Nanobody variants against a prolyl 4-hydroxylase domain protein

The target was a prolyl 4-hydroxylase alpha subunit Fe(2+) 2OG dioxygenase domain-containing protein from leotiomyceta.

Target sequence: MMEDLQVTRYLEGQQYTNHYDWAANPAARNQTTNRETTFFAVLDVECASCGTRFPKISVDWGVEDERWCNLVDCAAQTELTVRAVAGSAVFWRNLHSDGTGDARTLHAGLPAVGGKKIGLNIWTRRGV

Starting nanobody, numbered sequentially rather than by an antibody scheme: QVQLQESGGGLVQAGGSLRLSCAASGSISDILFAGWYRQAPGKEREFVAAIIFYVDDVYADSVKGRFTISRDNAKNTVYLQMNSLKPEDTAVYYCAVLAYDPGFRMYWGQGTQVTVSS

Folding the sequences together gives this model.
């Protein structure tokens, strides 16, 4: 089941601090479903270092194909940082197979320094 | 398999208008967005406009008020009406479609050249 699409606009200097897309207690929000997957597409971007950071994911970019550095910040080895590239997207699963939230999906929208960013969030939902 | 074909590009004087078309062939279900990007020589591809299905139309600031995106569902076609064209609008224009068909799929056209002379 797909949630209504969301366009997000980050104006100069705006950010979205660390959060999860999944809910720890959907019932407290009067919800019978939870966000199973996130697809975040960058539609337009003017800012330079305004990507999406996952502080609980570490990657050794030194052993990966160097072309990854076009899409991720390869200097950020302790906190996966996906660059904001127009026409690109990032996809992740929010929930483990048993329906519990995956703590590794903690993420932030970094500050839009140097201009705006327009993103598109696409969430799929799973029954709780 | 979906294929996208752009048309309507060409040479136009500054202040003029063009209408681009993007025709989709093949079977597309659950289209999430359809839009236009452009790329000038020596520059990175940049966003122009998109229809976010059931939500909103989105425009780059540089084209707001001059360009209008629209769709004809019966013809599986997306249009970009470009008015008050400027030399800086010169680029190859690419159609893009994002669809969900038990997985996210992005489709790109081959591009159509738009040249705006001063």
């Amino acid at each position: 089941m797909m949630e209504d699409l969301q366009v997000t606009r980050y104006l100069e200097g705006q950010q979205y601090t660390n959060h999860y897309d999944w809910a720890a207690n959907p019932a407290a929000r009067n919800q019978t479903t939870n966000r199973e997957t996130t697809f975040f597409a960058v539609l337009d971007v003017e800012c330079a270092s305004c990507g999406t950071r996952f502080p609980k994911i570490s990657v050794d970019w030194g052993v990966e194909d160097e072309r990854w550095c076009n899409l991720v910040d390869c200097a950020a080895q302790t906190e996966l940082t996906v660059r904001a590239v127009a026409g690109s997207a990032v996809f992740w699963r929010n929930l483990h197979s048993d329906g519990t939230g995956d703590a590794r999906t903690l993420h932030a929208g970094l500050p839009a320094v140097g201009g705006k960013k327009i993103g598109l969030n696409i969430w799929t939902r799973r029954g709780v | 398999q979906v294929q996208l074909q752009e048309s309507g590009g060409g040479l136009v004087q500054a202040g003029g208008s063009l209408r681009l078309s993007c025709a989709a062939s093949g079977s597309i279900s659950d289209i999430l967005f359809a839009g236009w990007y452009r790329q000038a020589p020596g520059k990175e591809r940049e966003f122009v406009a998109a229809i976010i299905f059931y939500v909103d139309d989105v425009y780059a600031d540089s084209v707001k008020g001059r360009f209008t995106i629209s769709r004809d569902n019966a013809k599986n076609t997306v249009y970009l009406q470009m008015n008050s064209l400027k030399p800086e609008d010169t680029a190859v224009y690419y159609c893009a479609v994002l669809a969900y068909d038990p997985g996210f799929r992005m489709y790109w056209g081959q591009g159509t050249q738009v040249t705006v002379s001063s």

All structures and binding effects described here were predicted by computation, and none was measured.

The first variant changed Y to I at position 100, in the binder's CDR3, and the modelled interaction got weaker than that of the starting reference. Y100 had rested against target M2, in a loop. The variant could not be placed reliably, but the shorter isoleucine may have covered the methionine less well than a ring.

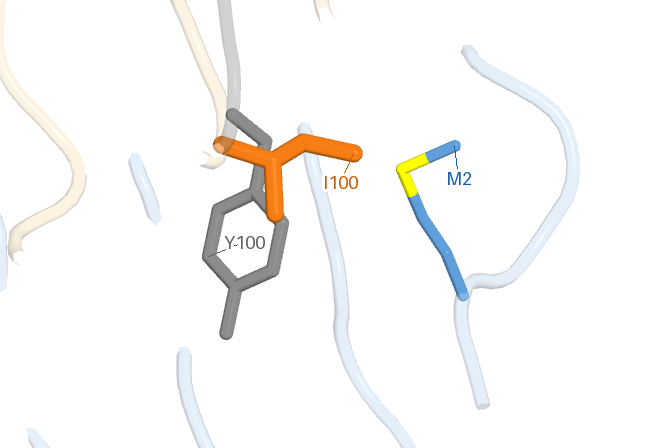
Y to I at position 100 beside target M2, with the old side chain gray, the new one orange and the target blue. Throughout, dashed lines are the polar contacts of just the one model drawn; the text goes by what most predictions agree on, which may be fewer bonds.

Changing L to N at position 32, in CDR1, made the nanobody less likely to bind, by the model. L32 had sat among target M2, L5 and I122. No dependable pose emerged for the mutant, whose polar amide was presumably a poor match for those nonpolar neighbours.

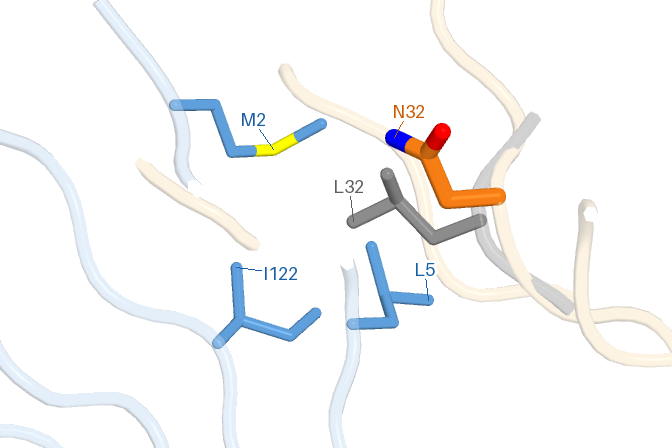
L to N at position 32, with target M2, L5 and I122.

Two CDR3 mutations, Y to W at position 100 and M to Y at position 106, made the modelled interaction much stronger, and this variant became the reference. The larger ring of W100 kept target M2 and also reached T124. Where M106 had lacked a steady partner, Y106 lay against target G87 and hydrogen bonded to its backbone, which the absence of a side chain tends to leave accessible. Binder framework residue R45 also gained a hydrogen bond to the backbone of target A86. Either mutation, or both, could have driven the gain.

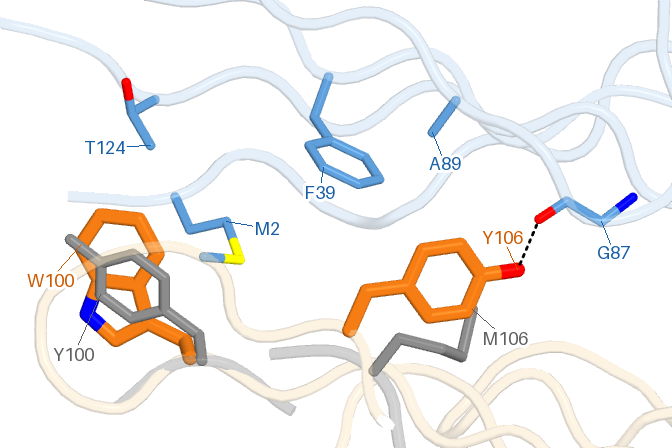
Y to W at position 100 and M to Y at position 106, with target M2, G87 and T124.

With V to I at position 58 in CDR2 and W to N at position 100, the modelled interaction weakened. I58 kept target I118 and added V7, but N100 only grazed M2. Binder F104 picked up target T124, while binder L32 lost target I122 and binder Y106 lost its hydrogen bond. As with isoleucine earlier, removing the ring at 100 was a plausible cause, though it was not isolated here.

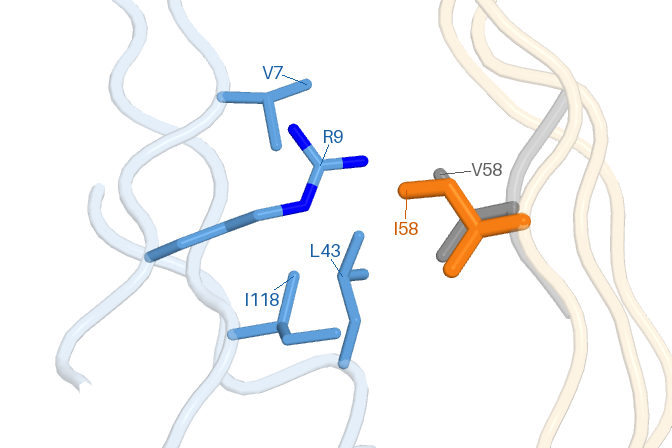
V to I at position 58, with target V7, R9, L43 and I118.

A variant combining F to Y at position 33 in CDR1 with D to Y at position 56 in CDR2 was much less likely to bind, by the model. In the reference, F33 touched target L43 and D56 formed a salt bridge with target R9. The mutations added a hydroxyl at a nonpolar contact and removed a charge, but without a trustworthy pose neither could be singled out.

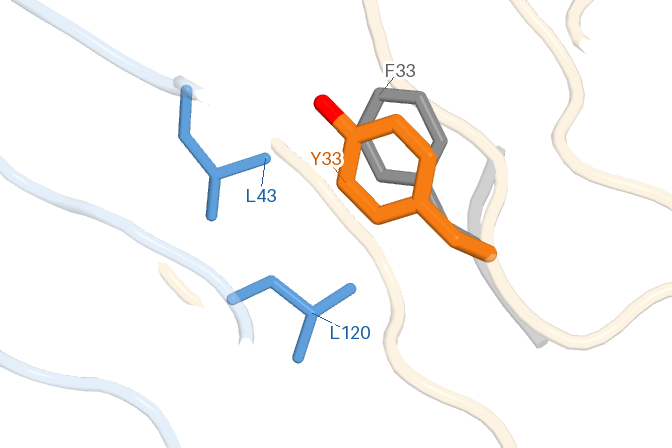
F to Y at position 33, with target L43 and L120.

Mutating F to P at position 104 and Y to F at position 106 gave a weaker modelled interaction. In CDR3, F104 had spanned target M2, F39, F91 and I122, of which the compact proline kept only F39 and I122. F106, lacking the hydroxyl, lost the hydrogen bond to target G87 and settled against A41 instead. Both losses may have mattered.

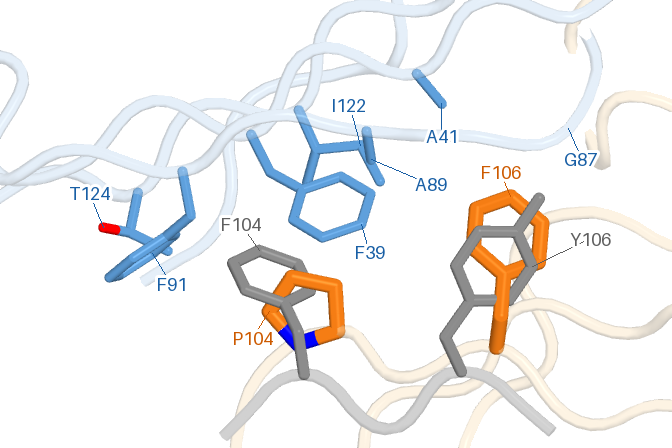
F to P at position 104 and Y to F at position 106, with target F39, A41, G87, F91 and I122.

After D to W at position 56 and F to V at position 104, the modelled interaction was much weaker. The complex had no reliable arrangement to inspect. Tryptophan could not have kept the salt bridge to target R9, and valine offered far less surface to the hydrophobic patch around target F39 and F91.

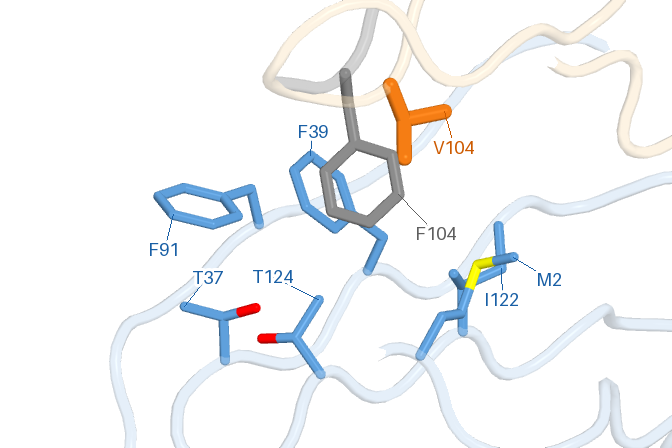
F to V at position 104, with target M2, F39, F91 and I122.

The CDR3 pair of L to F at position 98 and Y to L at position 106 left the nanobody much less likely to bind, by the model. Its placement was uncertain. A bulkier residue at 98 may have crowded target F39, which L98 had touched, and leucine at 106 had no hydroxyl to offer the backbone of target G87.

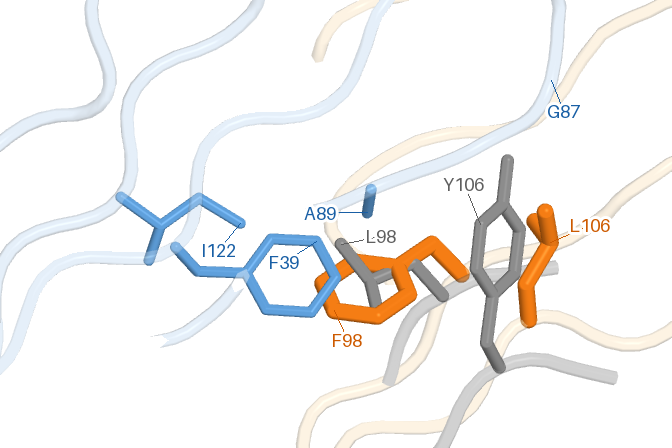
L to F at position 98 and Y to L at position 106, with target F39, G87, A89 and I122.

Substituting F to R at position 53, in CDR2, weakened the modelled interaction. Both side chains only brushed target L5, so the direct contact did not explain this. Nearby, binder V55 moved from target L5 to V7 and binder D56 lost its salt bridge to target R9, suggesting an indirect effect through the loop.

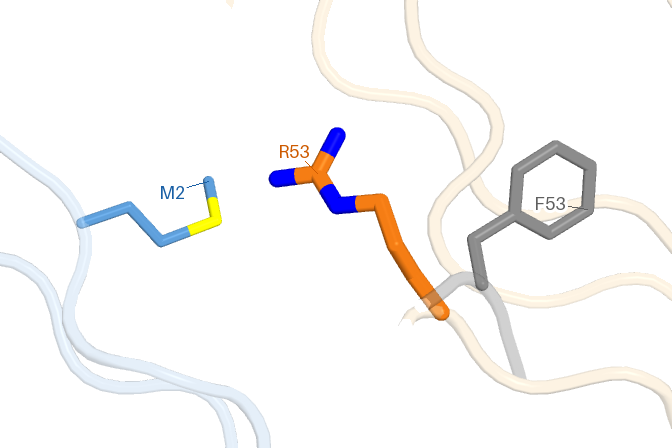
F to R at position 53, with target M2.

The single mutation Y to G at position 106 made the modelled interaction much weaker. Glycine kept neither the packing nor the hydrogen bond at target G87, and may also have loosened CDR3. Farther away, target R9 lost binder D56 as a partner and came close to the like-charged binder K64. This variant showed that the prediction depended on Y106 itself.

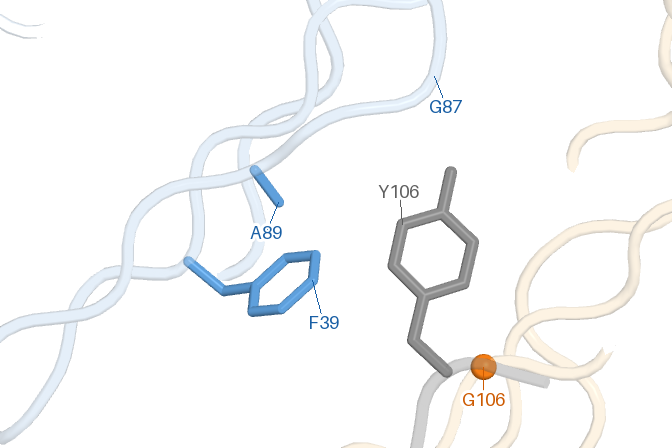
Y to G at position 106, with target F39, G87 and A89.

Pairing F to Y at position 33 with Y to E at position 106 made binding less likely, by the model. Y33 kept target L43 and added L120, so its ring appeared to be accommodated. E106 hardly reached target G87 and made no hydrogen bond there. A carboxylate can neither cover a backbone as a ring does nor donate a hydrogen bond, making 106 the likelier source of the loss.

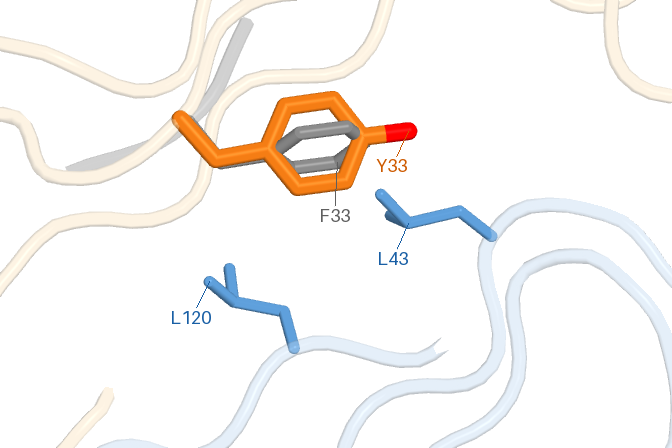
F to Y at position 33, beside target L43 and L120.

With F to V at position 53 and Y to N at position 106, the modelled interaction got much weaker. No credible pose was obtained. F53 had made little contact, whereas Y106 had engaged target G87, which asparagine may have been too short to reach. An effect from position 53 remained possible.

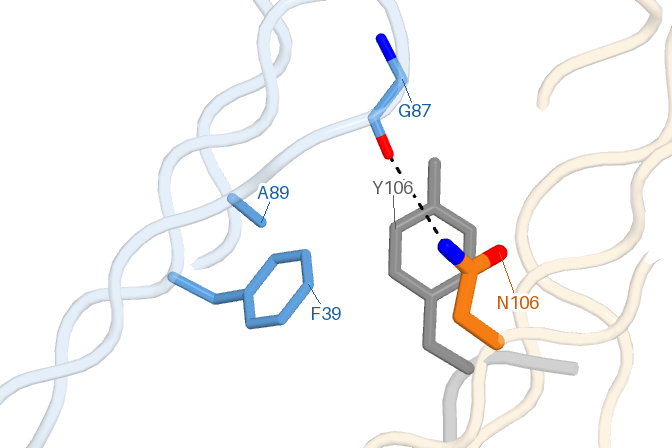
Y to N at position 106, with target F39, G87 and A89.

Changing V to T at position 55, in CDR2, made the nanobody much less likely to bind, by the model. Valine had packed against target L5, while threonine only skimmed L5 and V7, and the salt bridge from binder D56 to target R9 disappeared. Swapping a methyl for a hydroxyl seemed to cost nonpolar contact without earning a hydrogen bond to the target.

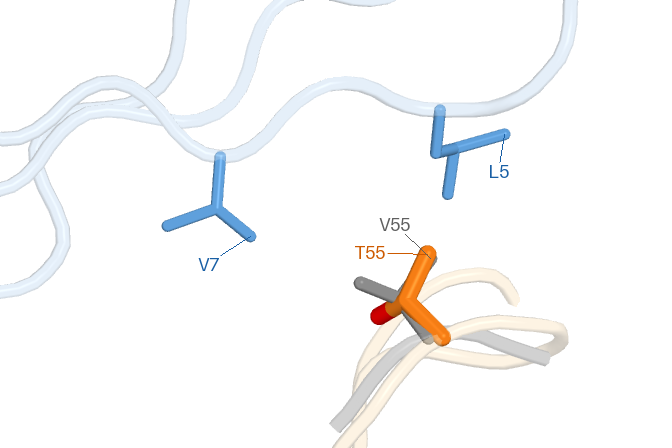
V to T at position 55, with target L5 and V7.

The variant carrying I to V at position 52 and Y to F at position 106 had a much weaker modelled interaction. I52, in CDR2, had nestled among target L5, V7 and L120. The mutations trimmed a carbon from that contact and the hydroxyl from 106, but the pose was too uncertain to show which mattered more.

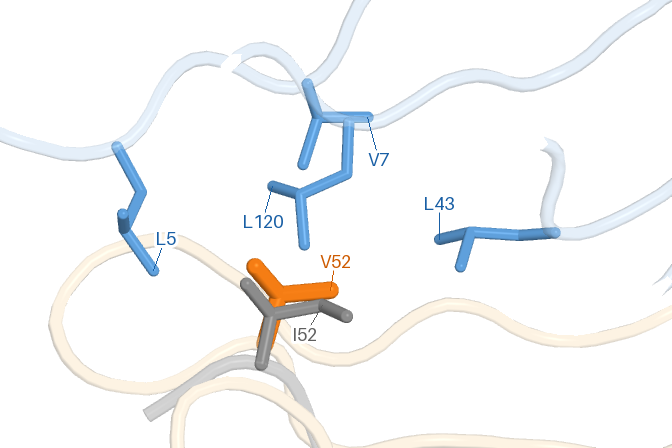
I to V at position 52, with target L5, V7, L43 and L120.

Two CDR2 mutations, Y to G at position 54 and V to L at position 58, strengthened the modelled interaction and were carried into the reference. Neither residue at 54 had a steady target contact, and L58 met target I118 as valine had, so the contacts did not explain the gain. Binder V55 took over target V7 from binder I52, and binder D61 no longer lay near the like-charged target E46. The salt bridge from binder D56 to target R9 was lost too, so it was evidently dispensable here.

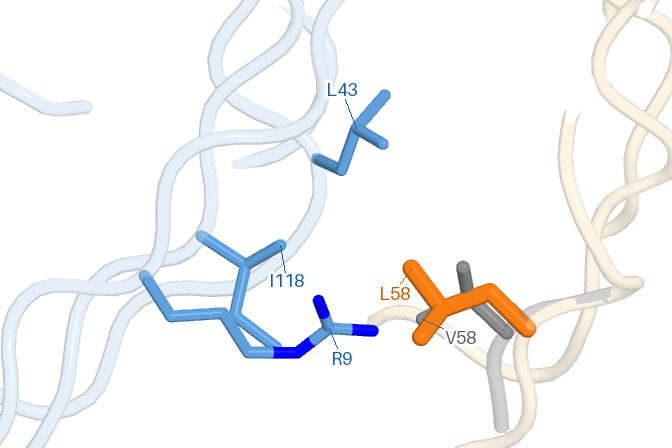
V to L at position 58, with target R9, L43 and I118.

Changing V to K at position 55 made the nanobody more likely to bind, by the model, and this variant became the reference. K55 traded packing against target V7 for a hydrogen bond to the backbone of target L5. Binder I52 regained target V7, binder L58 reached target L43, and binder Y106 added target A89. Unlike threonine in the earlier reference, lysine found a polar partner, which may explain the opposite results.

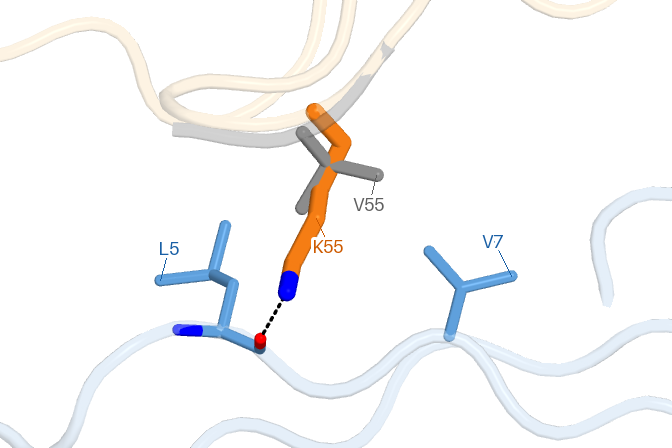
V to K at position 55, with target L5 and V7.

Mutating P to G at position 102 and F to P at position 104 left the modelled interaction about the same, and the reference was kept. Position 102 had no steady contact either way. P104 retained target F39 and F91 but gave up M2, I122 and T124, and binder Y106 lost target A89. Neighbours may have compensated, since binder L98 reached target I122 and binder W100 spread onto target F39 and I122.

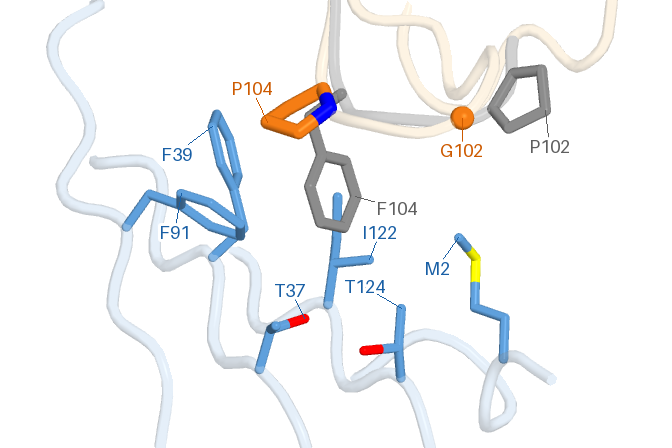
P to G at position 102 and F to P at position 104, with target M2, F39, F91, I122 and T124.

The best design overall carried G54, K55, L58, W100 and Y106. Its modelled interaction was much stronger than that of the starting nanobody, and its interface was predicted with confidence.

Final sequence: QVQLQESGGGLVQAGGSLRLSCAASGSISDILFAGWYRQAPGKEREFVAAIIFGKDDLYADSVKGRFTISRDNAKNTVYLQMNSLKPEDTAVYYCAVLAWDPGFRYYWGQGTQVTVSS

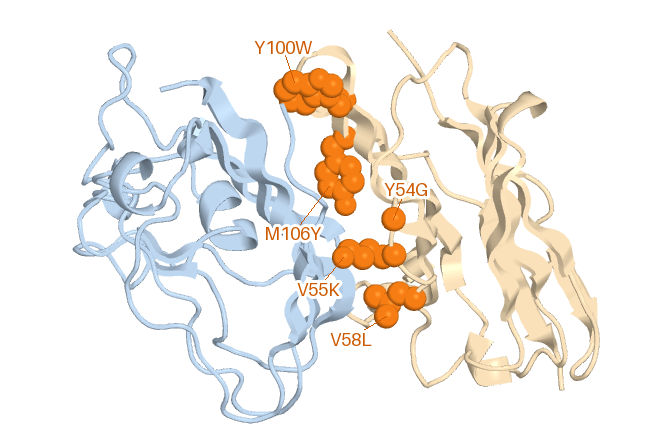
The final complex, with the target pale blue, the binder pale orange and the side chains that differ from the start as orange spheres.

The predictions favored a binder that covered the target's nonpolar strands and adjoining loops while hydrogen bonding to exposed backbone. In CDR3, that meant a large aromatic at 100 against target M2 and T124, leucine at 98 against target F39, and tyrosine at 106 against target G87. Binder F104 covered the patch around target F91 broadly, although proline was tolerated alongside G102. Hydrophobic binder residues L32, F33, I52 and L58 covered target L5, V7, L43, I118 and L120, while lysine at 55 reached the backbone of target L5.

The unmutated framework also took part, with binder Y37 and R45 bonding to the backbone of target L43 and A86, binder F47 lying against target L43 and D44, and binder D61 pairing with target K116. The predictions argued against asparagine at 32, arginine at 53, threonine at 55 and smaller, nonaromatic residues at 100. Every variant that replaced Y106 was predicted to bind less well, though only glycine was tried alone.